# Tuning a nanobody against a Streptomyces lipocalin-family protein

The target is a lipocalin/fatty-acid binding family protein from Streptomyces: MQNSKWDLASSPDDPAWDTFLTAMGVSETHRKKLAKIRPSEELRISGNVWTLTTRSELGDHEITFTLGEPVPATILYGGPDGTTVFTKDGGNKLVQTFRFEGKTATIIREYSNGRMKVSCATNGVSAERWYTGG

The binder starts as this nanobody: DVQLVESGGGSVQAGGSLRLSCAASGRTSNIDYLAWFRQAPGKEREFVVAIFLSVDLISYADSVKGRFTISVDNAKDTVYLQMNSLKPEDTAVYYCAAEVYNSRSGKWEYYWGLGTQVTVSS

The site spans several target strands, where Val85 lies among threonines and the long, positively charged Arg99. Loops border this surface, including the stretch from Leu67 to Pro70.

Residues are numbered sequentially along each chain, not by an antibody scheme. All structures and binding outcomes here are predictions from modelled complexes, not measurements.

## 1. What does I58T do in CDR2?

Prediction: Computed binding is essentially unchanged. Neither isoleucine nor threonine keeps a steady contact with the target, which probably explains the indifference. The starting design remains the running best.

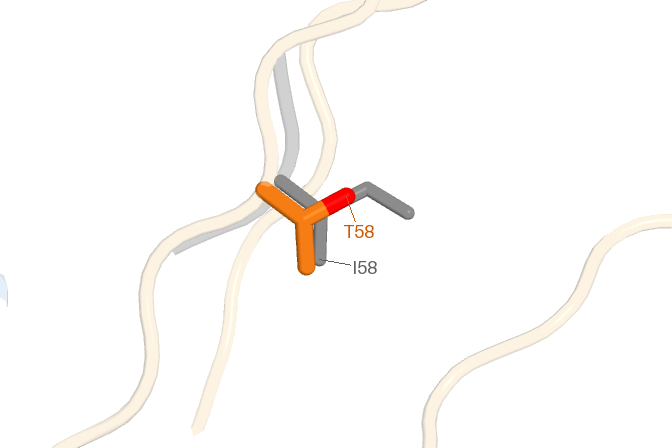
I58T, with the old side chain in gray and the new in orange; target residues, blue in other close-ups, are too distant to appear. Dashes in these pictures mark polar contacts in a single prediction; only those that persist from model to model count as bonds in the text.

## 2. How do Y33I, S54A and Y110W fare together?

Prediction: This mutant is predicted to bind far worse. In the running best, CDR1's Tyr33 hydrogen-bonds to the backbone of target Gly68 and rests against Val85. The binder's Ser54 grazes target Thr104, and its Tyr110 lies against target Pro70. The mutant cannot be placed reliably on the target, and no single replacement can be blamed.

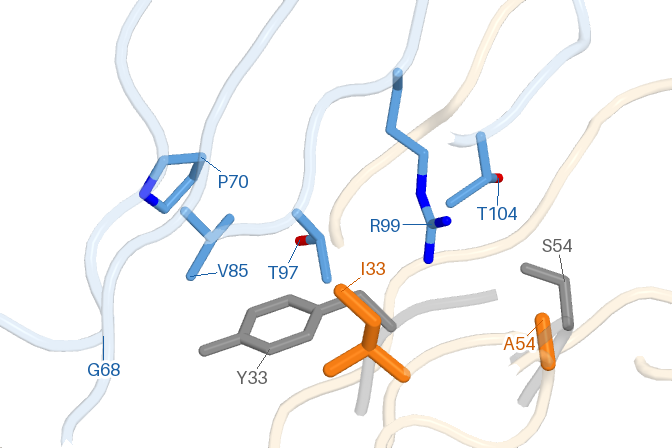
Y33I and S54A, with target residues including Gly68, Val85 and Thr104.

## 3. What comes of L53W, N102S and S105T?

Prediction: The modelled interaction gets stronger. None of these CDR2 and CDR3 positions steadily touches the target before or after, and binder Tyr101 loses its contact with target Gly102, so the contacts do not explain the gain. All three replacements join the running best.

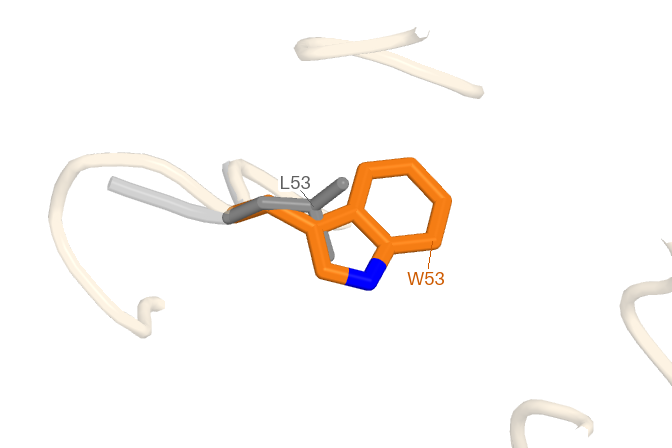
L53W, with no target residue near enough to show.

## 4. What happens with Y33R?

Prediction: The replacement is computed to be highly unfavorable, leaving no dependable binding arrangement. Tyrosine offers a flat ring and a hydrogen bond where the binder meets target Gly68 and Val85. Flexible arginine probably fits that spot poorly, and would bring positive charge near target Arg99.

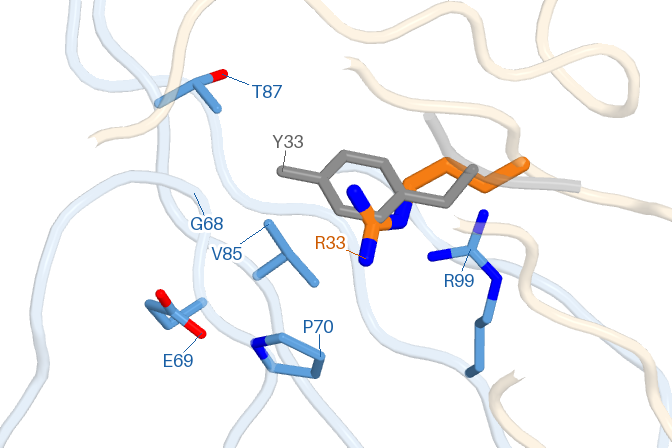
Y33R among target residues including Gly68, Val85 and Arg99.

## 5. What about Y33L, S59N and Y110R?

Prediction: This is a far poorer predicted binder, and its placement is uncertain. All three original side chains make hydrogen bonds in the running best: the tyrosines to the backbone of target Gly68, the serine to target Thr87. Leucine's side chain cannot make such a bond, though any of the replacements may contribute to the loss.

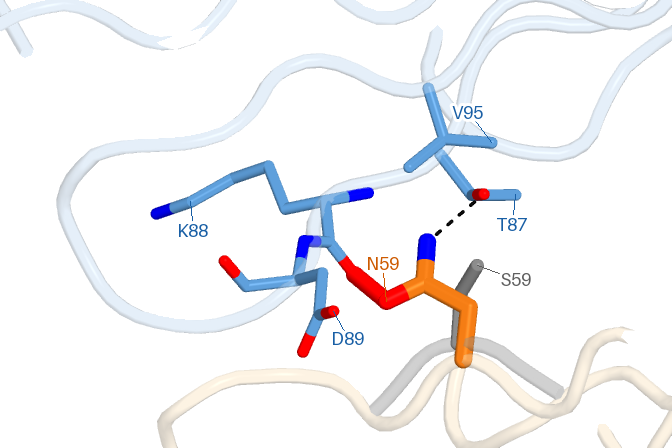
S59N beside target Thr87, Lys88, Asp89 and Val95.

## 6. How does D32Q play out in CDR1?

Prediction: Computed binding is reduced. Binder Asp32 forms a salt bridge with target Arg99, whereas neutral glutamine finds no lasting partner. The negative charge appears to be what counts.

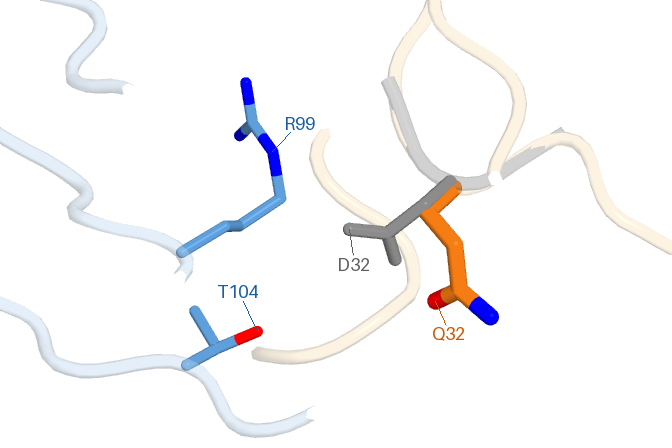
D32Q near target Arg99 and Thr104.

## 7. What is the effect of S59P?

Prediction: The modelled interaction gets weaker. Proline still touches target Thr87 but lacks serine's hydroxyl, and the hydrogen bond disappears. Binder Tyr33 also sits less snugly against target Gly68. Gains elsewhere, including a hydrogen bond from binder Glu99 to target Thr83, apparently do not compensate.

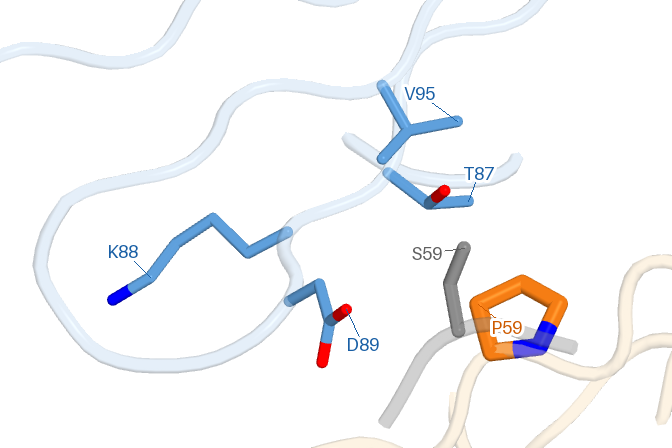
S59P with target Thr87, Lys88, Asp89 and Val95.

## 8. What follows from F52H?

Prediction: The mutant is predicted to bind worse. Phe52 in CDR2 lies across target Val85, Thr87 and Thr97, whose methyl groups suit a nonpolar ring. Histidine keeps both threonine contacts and hydrogen-bonds to Thr87, but gives up Val85. That hydrophobic contact may be worth more than the new bond.

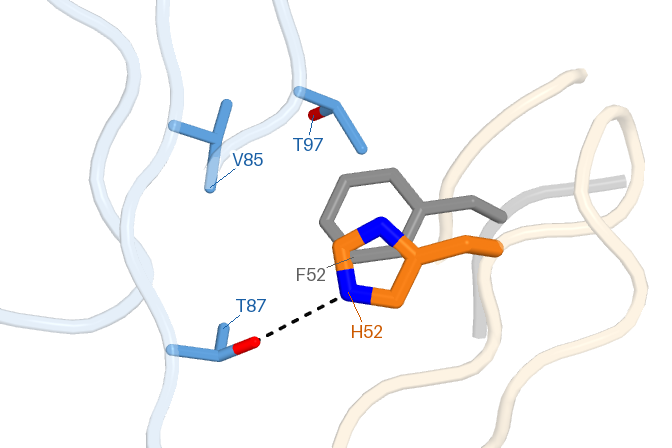
F52H facing target Val85, Thr87 and Thr97.

## 9. What do V100T, T105S and Y110P do in CDR3?

Prediction: The combination is computed to be unfavorable. Binder positions 100 and 105 have no persistent target contact either way. At 110, proline loses both the hydrogen bond to target Gly68 and the contact with Pro70, making it the likeliest cause, although it is not tested alone.

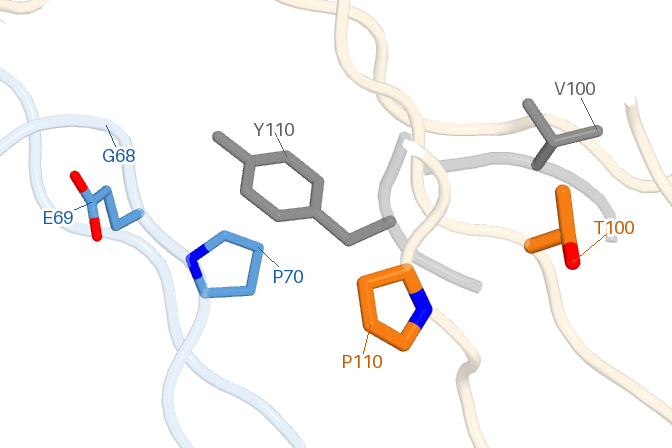
Y110P and V100T, with target Gly68, Glu69 and Pro70.

## 10. How does W108Y fare?

Prediction: Computed binding is improved. Trp108 in CDR3 leans only on target Arg99. Tyrosine keeps that contact, adds target Thr83 and Phe100, and hydrogen-bonds to the backbone of Phe100 and Gly102. Its slimmer ring seems to position a hydroxyl, able to both donate and accept, at this target loop. Binder Tyr33 also shifts its packing from target Gly68 to Pro70 and Arg99. This mutant becomes the running best.

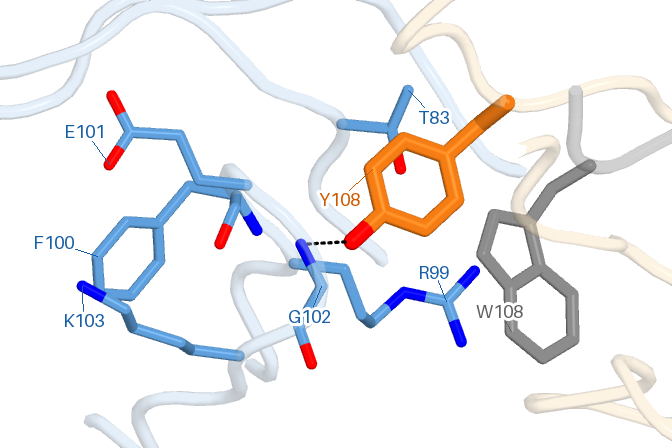
W108Y amid target residues including Thr83, Arg99, Phe100 and Gly102.

## 11. What happens with E99H, Y101H and Y110H?

Prediction: The result is a poorer predicted binder. The binder's Glu99 forms a salt bridge with the target's Arg99 and a hydrogen bond with Thr83; histidine retains only a contact with target Pro70. Binder residue 101 moves from target Glu101 and Gly102 to Arg99, while residue 110 stays on Pro70. The lost charge pair is a plausible cause, but the effects cannot be separated.

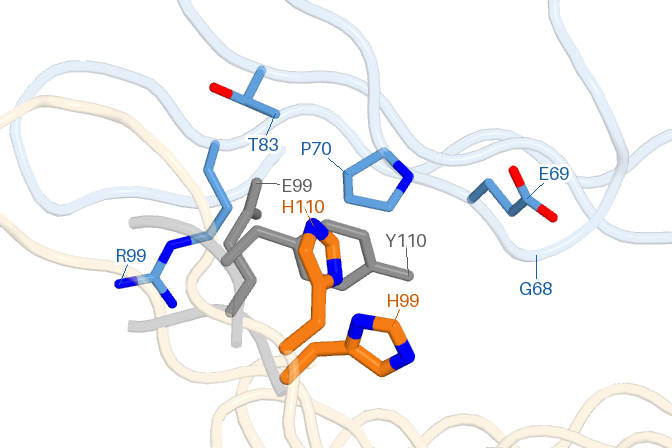
E99H and Y110H near target residues including Pro70, Thr83 and Arg99.

## 12. What does F52Y do?

Prediction: The modelled interaction gets much weaker. Tyrosine keeps target Thr97 and hydrogen-bonds to Thr87 but loses Val85, much as histidine does. Binder Glu99 also loses its hydrogen bond to target Thr83. Both polar rings suggest that this position prefers a purely hydrophobic group.

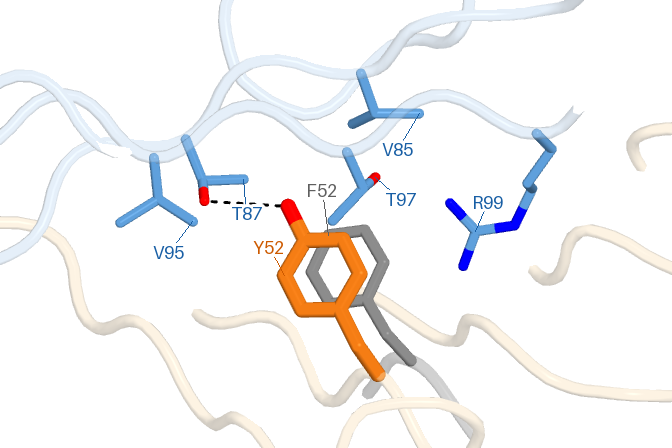
F52Y with target residues including Val85, Thr87 and Thr97.

## 13. What comes of Y33H?

Prediction: Computed binding is sharply reduced. Tyrosine bonds to the target's Gly68 backbone while nestling against Pro70, Val85 and Arg99. Histidine only skims the surface, and binder Glu99 loses its hold on target Thr83. Aromatic character alone seems insufficient without tyrosine's reach.

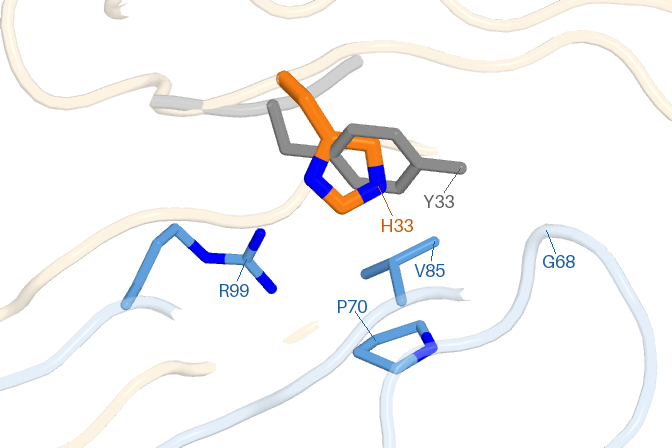
Y33H beside target Gly68, Pro70, Val85 and Arg99.

## 14. How do F52L, S54Y and Y108N play out?

Prediction: This mutant is predicted to bind far worse. Leucine keeps target Val85 but loses Thr97, and the short asparagine drops the backbone hydrogen bonds to target Phe100 and Gly102. The binder's new Tyr54 trades a hydrogen bond to target Thr104 for one to Thr97 and adds packing, which apparently cannot offset removing two rings. Individual contributions remain unresolved.

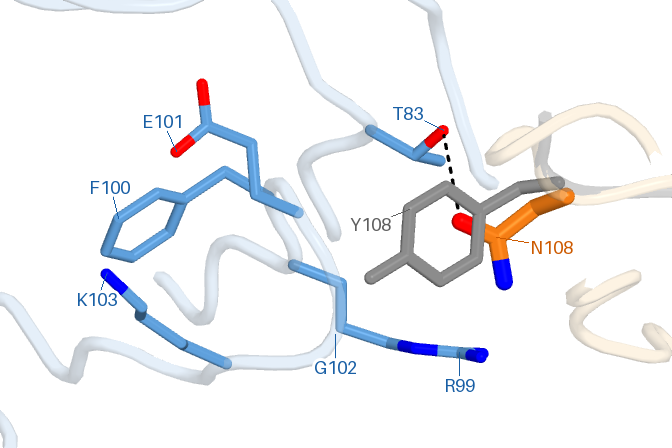
Y108N with target residues including Thr83, Arg99, Phe100 and Gly102.

## 15. What is the effect of Y110L?

Prediction: The replacement is computed to be favorable and is kept. Both side chains rest against target Pro70, so the contacts alone do not explain the gain. Tyrosine no longer hydrogen-bonds to target Gly68 at this stage, and compact, nonpolar leucine may simply suit the proline ring better.

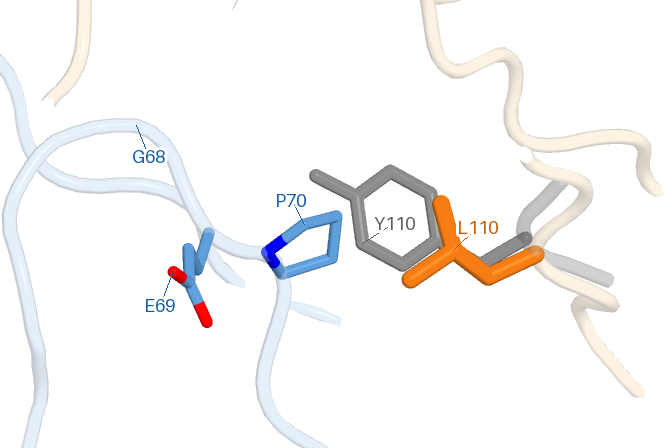
Y110L next to target Gly68, Glu69 and Pro70.

## What does this target want from a binder?

The overall best design carries L53W, N102S, S105T, W108Y and Y110L, and is predicted to bind far better than the start: DVQLVESGGGSVQAGGSLRLSCAASGRTSNIDYLAWFRQAPGKEREFVVAIFWSVDLISYADSVKGRFTISVDNAKDTVYLQMNSLKPEDTAVYYCAAEVYSSRTGKYELYWGLGTQVTVSS

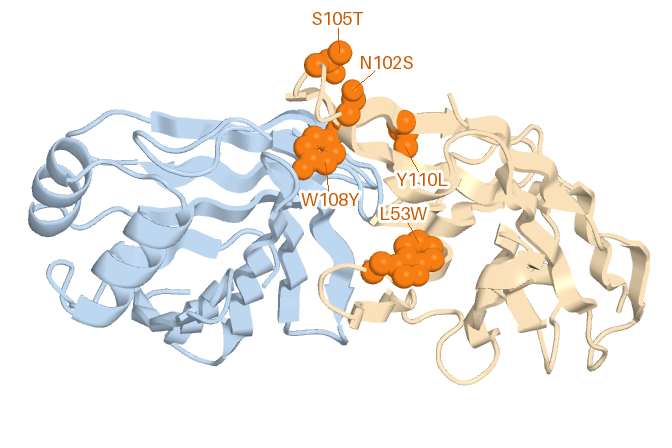
The final complex, with the target pale blue, the binder pale orange and side chains that differ from the start as orange spheres.

The predictions favor three particular rings on the binder. Tyr33 reaches the target's Gly68 backbone, Phe52 covers target Val85 and Thr97, and Tyr108 bonds to the backbone of target Phe100 and Gly102.

Around them, the models favor acidic side chains at binder position 32 and probably 99 to pair with target Arg99, serine at 59 to hydrogen-bond with target Thr87, and leucine at 110 against target Pro70. The framework adds contacts that no mutant tests: Phe37 and Phe47 meet the target's Gly68 loop, while Arg45, Asp62 and Lys65 form salt bridges.

The predictions argue most strongly against replacing binder Tyr33 or adding a hydroxyl to Phe52. They also disfavor histidine at 52, glutamine at 32 and proline at 59. On this surface, a new hydrogen bond is not expected to help if it costs the hydrophobic contact with target Val85.